An antibody at this site must cover nonpolar surface while accommodating the charged side chains and backbone groups around it. The site spans helices, strands and loops of a glyoxalase/fosfomycin resistance/dioxygenase domain-containing protein from Pseudomonadota. Every structure and outcome here comes from computation, not from measurement.

Target: MRLNSYLVFNGNCKEAFTFYAEVFSGTITGSMTFGDMPKDGAGEEGCGNMDMEACKDKIMHICLDTGNDLLMGSDAMPGQYGKPQGLHVAIQVDSTEEAERLYTALSDGGEIIMPIGETFWANRFAMFSDRFGIPWMINYSRAM

Starting antibody Fv: VH: EVTLKESGPALVKPTQTLTLTCTFSGFSIATNNFRAGWIRQPPGKALEWLANILWDDKKDYNPSLKNRLTISKDTSKNQVVLTMTNMDPVDTATYYCARTRYGAYGVWGQGTMVTVSS VL: DIQMTQSPSSLSASVGDRVTITCLASEDIQFLLAWYQQKPGKAPKLLIYAADILKSGVPSRFSGSGSGTDYTLTISSLQPEDFATYYCQQSHTPPWTFGGGTKVEIK

Co-folded model of the target and the binder:
Amino acid sequence: MRLNSYLVFNGNCKEAFTFYAEVFSGTITGSMTFGDMPKDGAGEEGCGNMDMEACKDKIMHICLDTGNDLLMGSDAMPGQYGKPQGLHVAIQVDSTEEAERLYTALSDGGEIIMPIGETFWANRFAMFSDRFGIPWMINYSRAM
Amino acid sequence: EVTLKESGPALVKPTQTLTLTCTFSGFSIATNNFRAGWIRQPPGKALEWLANILWDDKKDYNPSLKNRLTISKDTSKNQVVLTMTNMDPVDTATYYCARTRYGAYGVWGQGTMVTVSS
Amino acid sequence: DIQMTQSPSSLSASVGDRVTITCLASEDIQFLLAWYQQKPGKAPKLLIYAADILKSGVPSRFSGSGSGTDYTLTISSLQPEDFATYYCQQSHTPPWTFGGGTKVEIK
Repeated sequence: MRLNSYLVFNGNCKEAFTFYAEVFSGTITGSMTFGDMPKDGAGEEGCGNMDMEACKDKIMHICLDTGNDLLMGSDAMPGQYGKPQGLHVAIQVDSTEEAERLYTALSDGGEIIMPIGETFWANRFAMFSDRFGIPWMINYSRAM
Repeated sequence: EVTLKESGPALVKPTQTLTLTCTFSGFSIATNNFRAGWIRQPPGKALEWLANILWDDKKDYNPSLKNRLTISKDTSKNQVVLTMTNMDPVDTATYYCARTRYGAYGVWGQGTMVTVSS
Repeated sequence: DIQMTQSPSSLSASVGDRVTITCLASEDIQFLLAWYQQKPGKAPKLLIYAADILKSGVPSRFSGSGSGTDYTLTISSLQPEDFATYYCQQSHTPPWTFGGGTKVEIK
């Protein structure tokens, strides 16, 4: 059994994952848009009851391999997006340098909850949402 | 505003080693995430990718040229450097450095023409 | 290596025309495709990244589309300053590779 983060976006999932691939030095291993779904057979033309032209280029599913972990995500159906709350994706790092680098990259244009700094449990710690609305936590722990 | 400028010799003799330098302005490669690369274009021909270097010193090379290419960074001079050994007249091209964001080269130098002839 | 086949290699068009340029990848590149414009004696200029995201400052008459292996650049109403050579480039798998270019000429 494995647990993976699944991120939901308000129409900008492709841009977000292109950015995450750069920041985490990862590889997009798969992606599917609503327009990529088969058009054969009955009824629906991709987005359920939604206009296909409005959603055909939105991400139904995307996977990013960061080396040891997978990030996955999708665009919410129109009108069904909710800003993530009560959760953070926690990034564990092994150096001050990596902590500061990730904080600078991910927090740009976002909302700072706790700016990066030293705490009693961590050499560096931060909490923030990025510009795509995803809440992150960065932790470089003192204790191993 | 980020700008890049290539510098190096305009003329190189066959078998010599070419060294090109890309100088960043308006952006510190010591303190920022970056990926940068070199691309060349022979006169009248298509663009050819040569190499990329990342902020963490990870490197990728064009495999057809891998044994001839070395890419490095000098953070004290804010520079990315390309070295290409055993130059040949077919290597005559304009050489560009460029910075990538989102898998694309968004900022390019003006290019430097390198002619290889005896 | 992922080969990028660009077509047509050249085309002639008039101001106001709709122009379509295609780029075919030899393997799935997961929308990691860029389009560049290059004028003689100048460095390439990025137009579009991630297949369909317009770079800031690029006119809205430029658009990109496609997925998987098939990608398209469209100029909805050609302007005098759009006569240039256009290149596609994939960034999914090193070596990063460019298409052979499409020269757009005045008719």

Binder residues are marked HC (heavy chain) or LC (light chain) and numbered sequentially along each chain; unmarked residues belong to the target. Each round modifies the working design, the best so far.

In round 1, the LC F31D variant is predicted to bind far less tightly than the starting design. LC F31, in CDR-L1, lies against K14, I28, S31 and I62, whereas the aspartate variant has no reliable bound structure. A short, charged side chain probably suits this largely nonpolar patch poorly. Phenylalanine stays.

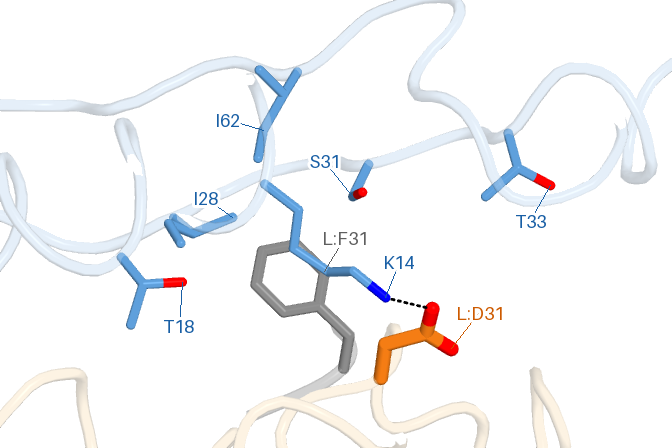
LC F31D near K14, I28, S31 and I62, with the old side chain gray, the new one orange and target residues blue. Here and below, any dashes link polar atoms that lie close in one sampled model; a bond that most other predictions lack is treated as absent in the text.

After HC W55Y and LC F31Q in round 2, the antibody's modelled binding is much looser. The tryptophan rests on target R101 beforehand, but the variant cannot be placed with confidence. Both substitutions remove aromatic surface, so either could be responsible, and neither is kept.

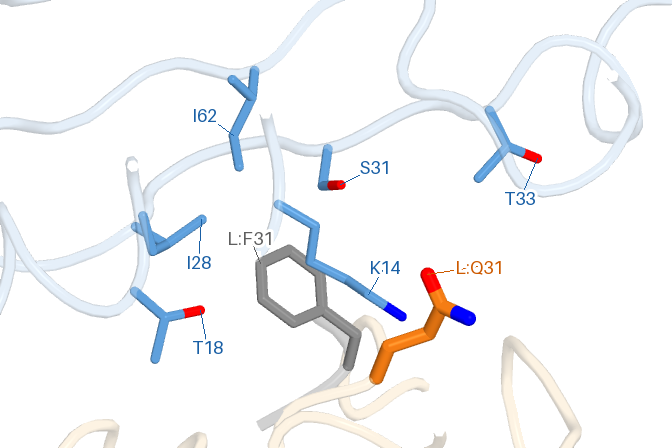
LC F31Q beside K14, I28, S31 and I62.

Round 3 pairs HC R101N with LC A50P, and predicted binding resembles that of the working design. Asparagine, like arginine, only grazes E22, while proline settles against K14 and T18, which alanine scarcely reaches. HC T100 and the HC G103 backbone gain hydrogen bonds to E22, and LC Y49 meets T18. These extra contacts bring no clear benefit, and the pair is dropped.

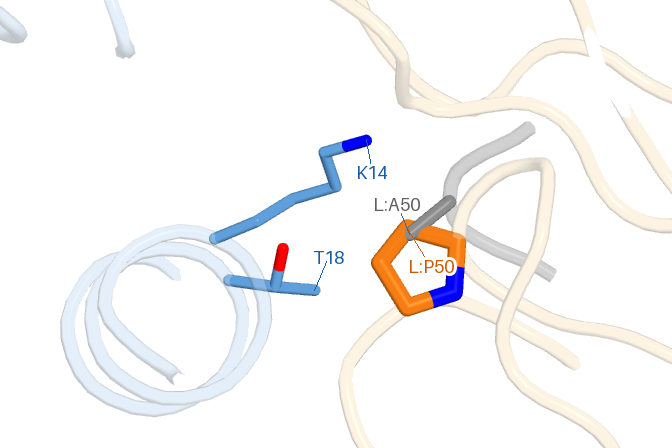
LC A50P beside K14 and T18.

With LC H92Q in round 4, the complex is expected to form about as readily. Histidine and glutamine both hydrogen-bond to the I28 backbone, suggesting that the bond matters more than the ring. Histidine remains.

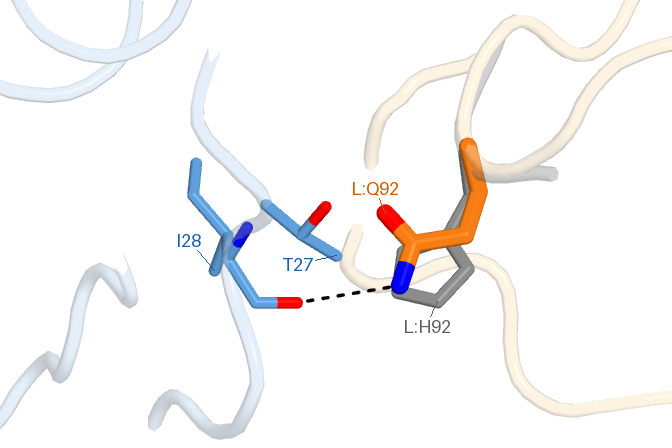
LC H92Q near T27 and I28.

In round 5, the LC I53K variant is predicted to bind far less tightly. Isoleucine lies against E15, so lysine might seem a natural partner, yet no dependable complex emerges. Repulsion from neighboring K14, or the loss of nonpolar packing, may outweigh any attraction. Isoleucine stays.

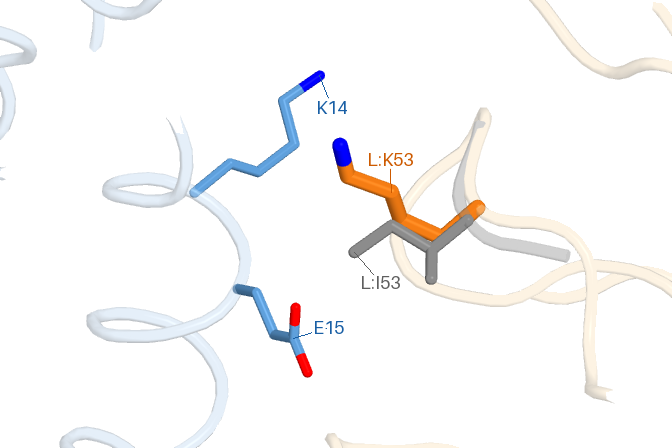
LC I53K beside K14 and E15.

After LC A50Y in round 6, the antibody is expected to bind much more loosely. Alanine just brushes K14 and T18, and with tyrosine the binding arrangement becomes uncertain. Since proline is tolerated in round 3, the space probably admits a compact residue but not a large aromatic one. Alanine is retained.

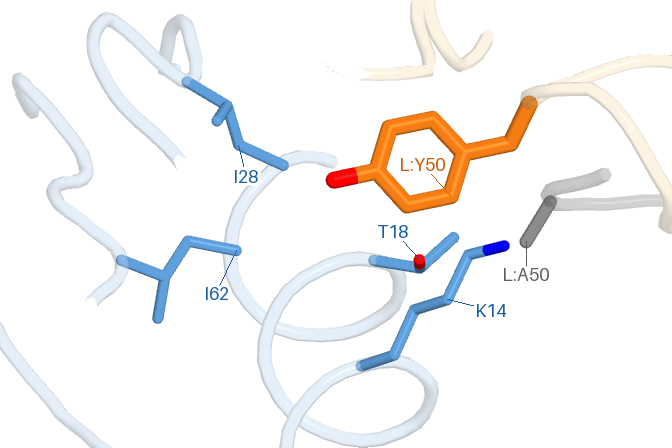
LC A50Y near K14, T18, I28 and I62.

Round 7 tries LC F31E, whose predicted binding trails the working design's by a wide margin. No trustworthy contacts replace the ring's packing against K14, I28, S31 and I62. Glutamate reaches farther than aspartate but presumably meets the same difficulty in burying a charge, and it is discarded.

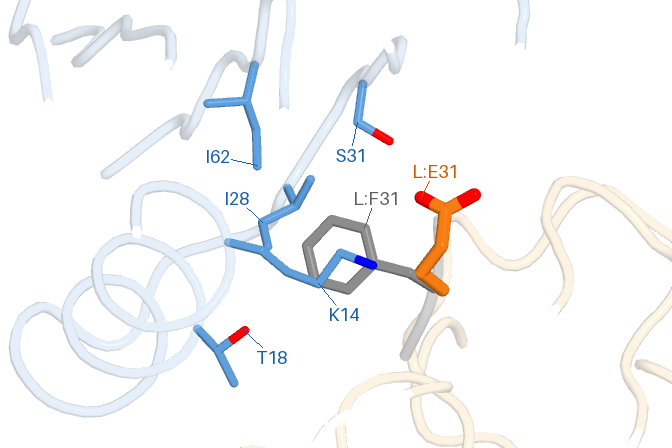
LC F31E laid onto the earlier design's pose, near K14, I28 and I62.

With LC F31S and LC I53V in round 8, the complex is expected to form far less readily. Serine removes the ring from I28 and I62, valine shortens the side chain facing E15, and no convincing bound structure results. The other LC F31 variants make serine the likelier cause, though valine is not tested alone. Both are dropped.

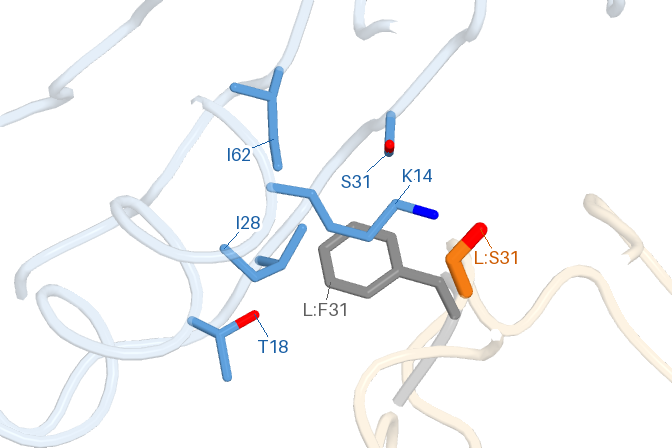
LC F31S beside K14, I28, S31 and I62.

In round 9, the variant with HC T100A and LC F31Q is predicted to bind less tightly. Alanine removes a hydroxyl from a residue skimming E22, while glutamine puts a polar amide in place of the packed ring. The variant's placement is too uncertain to separate these effects, and the working design stands.

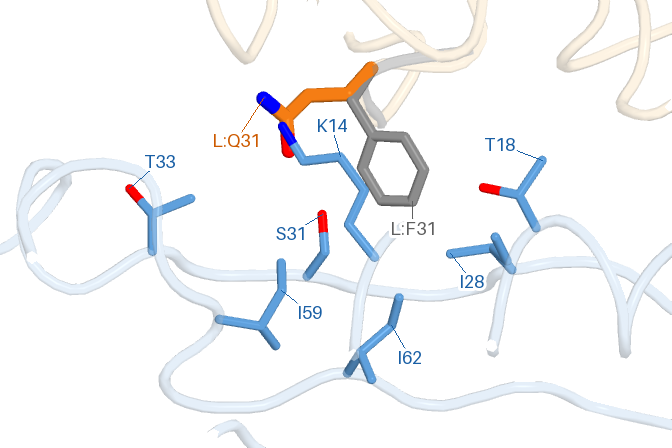
LC F31Q laid onto the earlier design's pose, near K14, I28, I59 and I62.

After HC N33L in round 10, the antibody is expected to bind more tightly. This CDR-H1 asparagine leans on target R101, whereas leucine meets V23 and A105, nonpolar helix residues that plausibly suit its hydrocarbon side chain. Elsewhere, HC N32 gains a hydrogen bond to the backbone of target R101, HC R101 forms a salt bridge with E22, and HC Y102 packs against E22. HC L33 enters the working design.

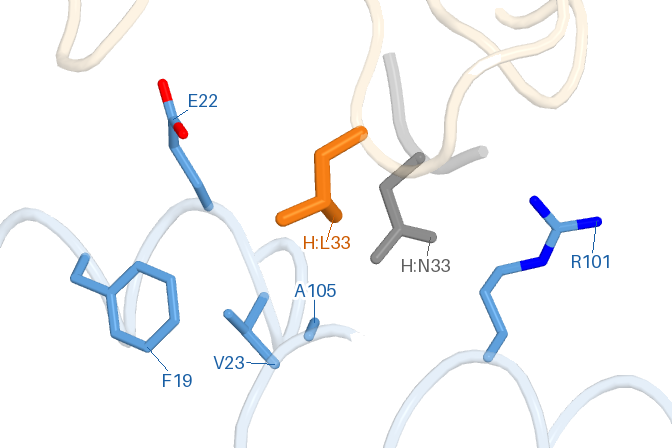
HC N33L among target V23, R101 and A105.

Round 11 tests LC F31V, and predicted binding falls far behind that of the new working design. The ring's contacts with K14, I28, S31 and I62 give way to an ill-defined complex. Valine is nonpolar, so hydrophobicity alone seems insufficient; phenylalanine's reach or flat face probably matters too. It stays.

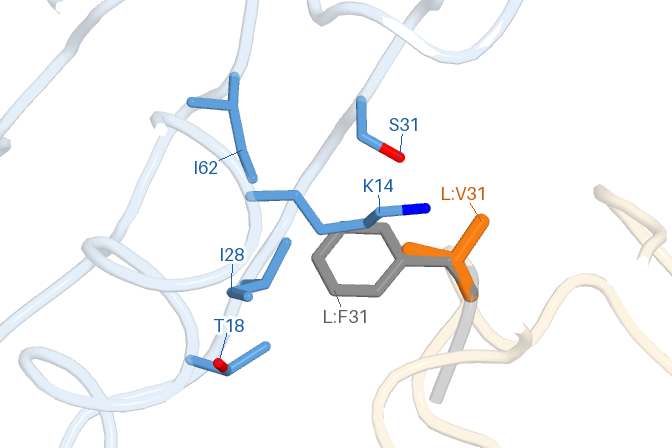
LC F31V beside K14, I28, S31 and I62.

With HC F34L and LC Q30N in round 12, the complex is expected to form less readily. Neither residue at HC 34 contacts the target steadily. Asparagine preserves glutamine's packing against I28 and G30 and its hydrogen bonds to S31, and also lies against S31.

Elsewhere, HC A30 and HC L33 gain contact with target R101, and HC L54 with S25, but the HC N32, HC R101 and HC Y102 contacts gained in round 10 disappear. HC F34 may support the heavy-chain loops, although neither substitution is isolated. Both are set aside.

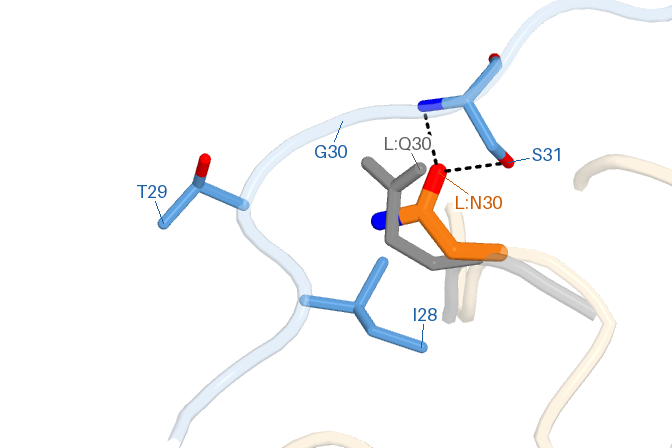
LC Q30N along I28, T29, G30 and S31.

In round 13, the variant with HC R101W and LC I53F is predicted to bind about as well as the working design. Tryptophan gives up the E22 salt bridge, while phenylalanine covers K14 and E15 from a position where isoleucine currently makes no steady contact. The backbones of HC I29, HC A30 and HC N32 now hydrogen-bond to target R101. Lost are the earlier HC N32 bond, HC Y102 packing against E22, and a bond from LC S67 to D36. Gains and losses may cancel, and neither substitution is kept.

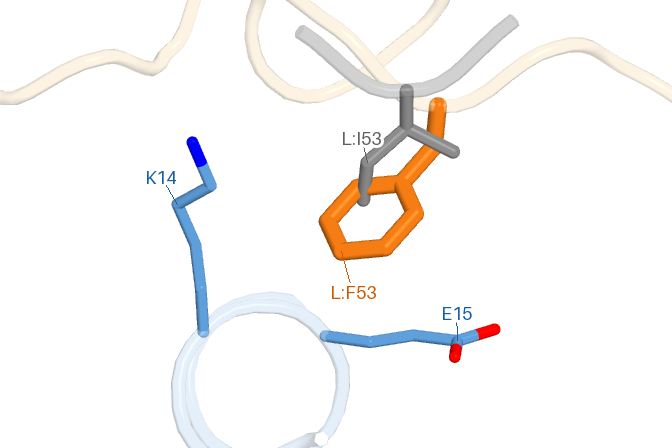
LC I53F beside K14 and E15.

After LC Q30H in round 14, the antibody's modelled binding is tighter. Histidine keeps the packing against I28 and G30 and the hydrogen bond to the S31 side chain, but trades the S31 backbone bond for packing against that residue. A flat, polar ring may fit this strand better than an amide does. LC H30 is carried forward.

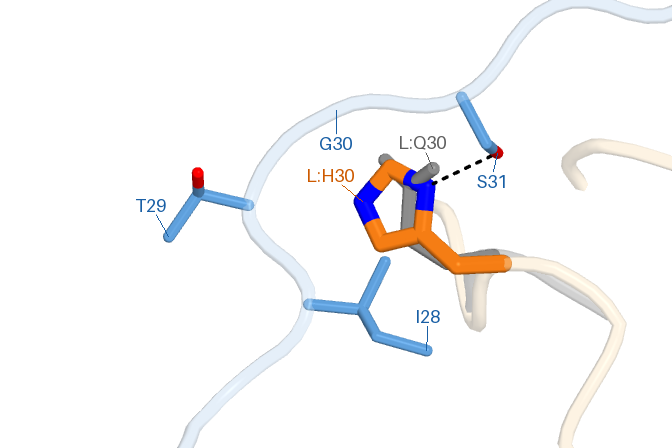
LC Q30H along I28, T29, G30 and S31.

Round 15 combines HC R101Y with HC G103L in CDR-H3, and predicted binding surpasses that of the working design. Tyrosine forfeits the E22 salt bridge. Where glycine hardly reaches E22, leucine spreads over T18, A21 and E22, and its backbone hydrogen-bonds to E22. Backbone bonds from HC I29, HC A30 and HC N32 to target R101 again replace the earlier HC N32 bond. Fuller coverage of the helix is a plausible explanation, but the credit belongs to the pair, and both are kept.

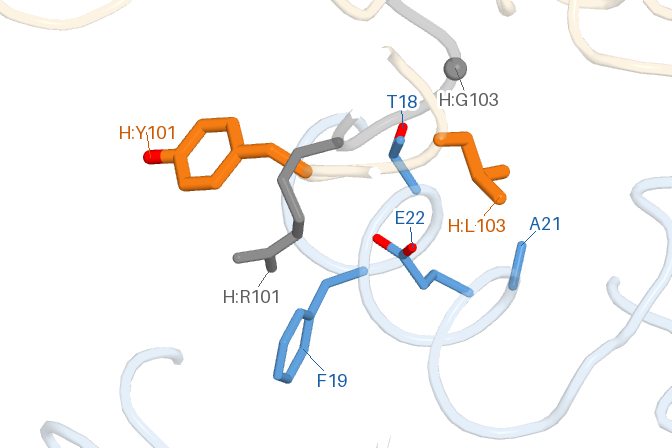
HC G103L and HC R101Y near T18, F19, A21 and E22.

With HC L103D in round 16, the complex is expected to form less readily. Aspartate still touches T18 but loses the packing against A21 and E22 and the backbone bond to E22. Meanwhile, E15 switches its hydrogen bond from LC Y49 to HC Y102. A carboxylate near E22 probably adds repulsion while covering less of the helix, so leucine stays.

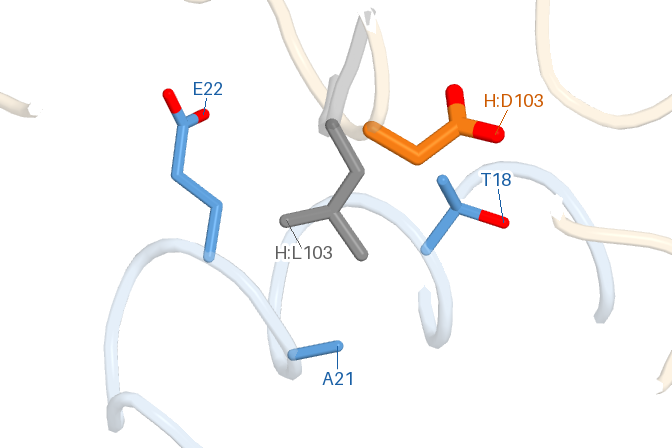
HC L103D beside T18, A21 and E22.

The best design overall comes from round 15 and carries HC N33L, HC R101Y, HC G103L and LC Q30H. Its interface is modelled with confidence, and its predicted binding is far better than the starting design's.

Final design: VH: EVTLKESGPALVKPTQTLTLTCTFSGFSIATNLFRAGWIRQPPGKALEWLANILWDDKKDYNPSLKNRLTISKDTSKNQVVLTMTNMDPVDTATYYCARTYYLAYGVWGQGTMVTVSS VL: DIQMTQSPSSLSASVGDRVTITCLASEDIHFLLAWYQQKPGKAPKLLIYAADILKSGVPSRFSGSGSGTDYTLTISSLQPEDFATYYCQQSHTPPWTFGGGTKVEIK

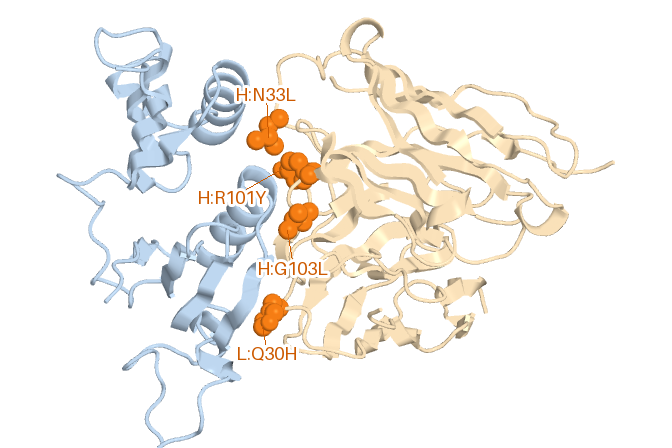
The whole final complex, with the target pale blue, the binder pale orange and side chains that differ from the start as orange spheres.

On the light chain, the predictions favor phenylalanine at LC 31 against K14, I28 and I62, with histidine at LC 30 along the strand. They accept a compact residue at LC 50, a nonpolar one at LC 53, and either histidine or glutamine at LC 92 to bond with the I28 backbone.

On the heavy chain, they favor leucine at HC 33 against V23 and A105, and leucine at HC 103 over T18, A21 and E22, in combination with HC Y101; the salt bridge from HC 101 appears dispensable. HC W55 packing against E97, E98 and target R101, HC Y102 bonding to E22 and R131, and the salt bridge from LC D52 to K14 also support the modelled interface, though none is tested alone.

The predictions disfavor smaller or polar replacements for LC F31, a bulky ring at LC 50, lysine at LC 53 and aspartate at HC 103. Despite the site's many charges, they mostly reward side chains that fit its shape.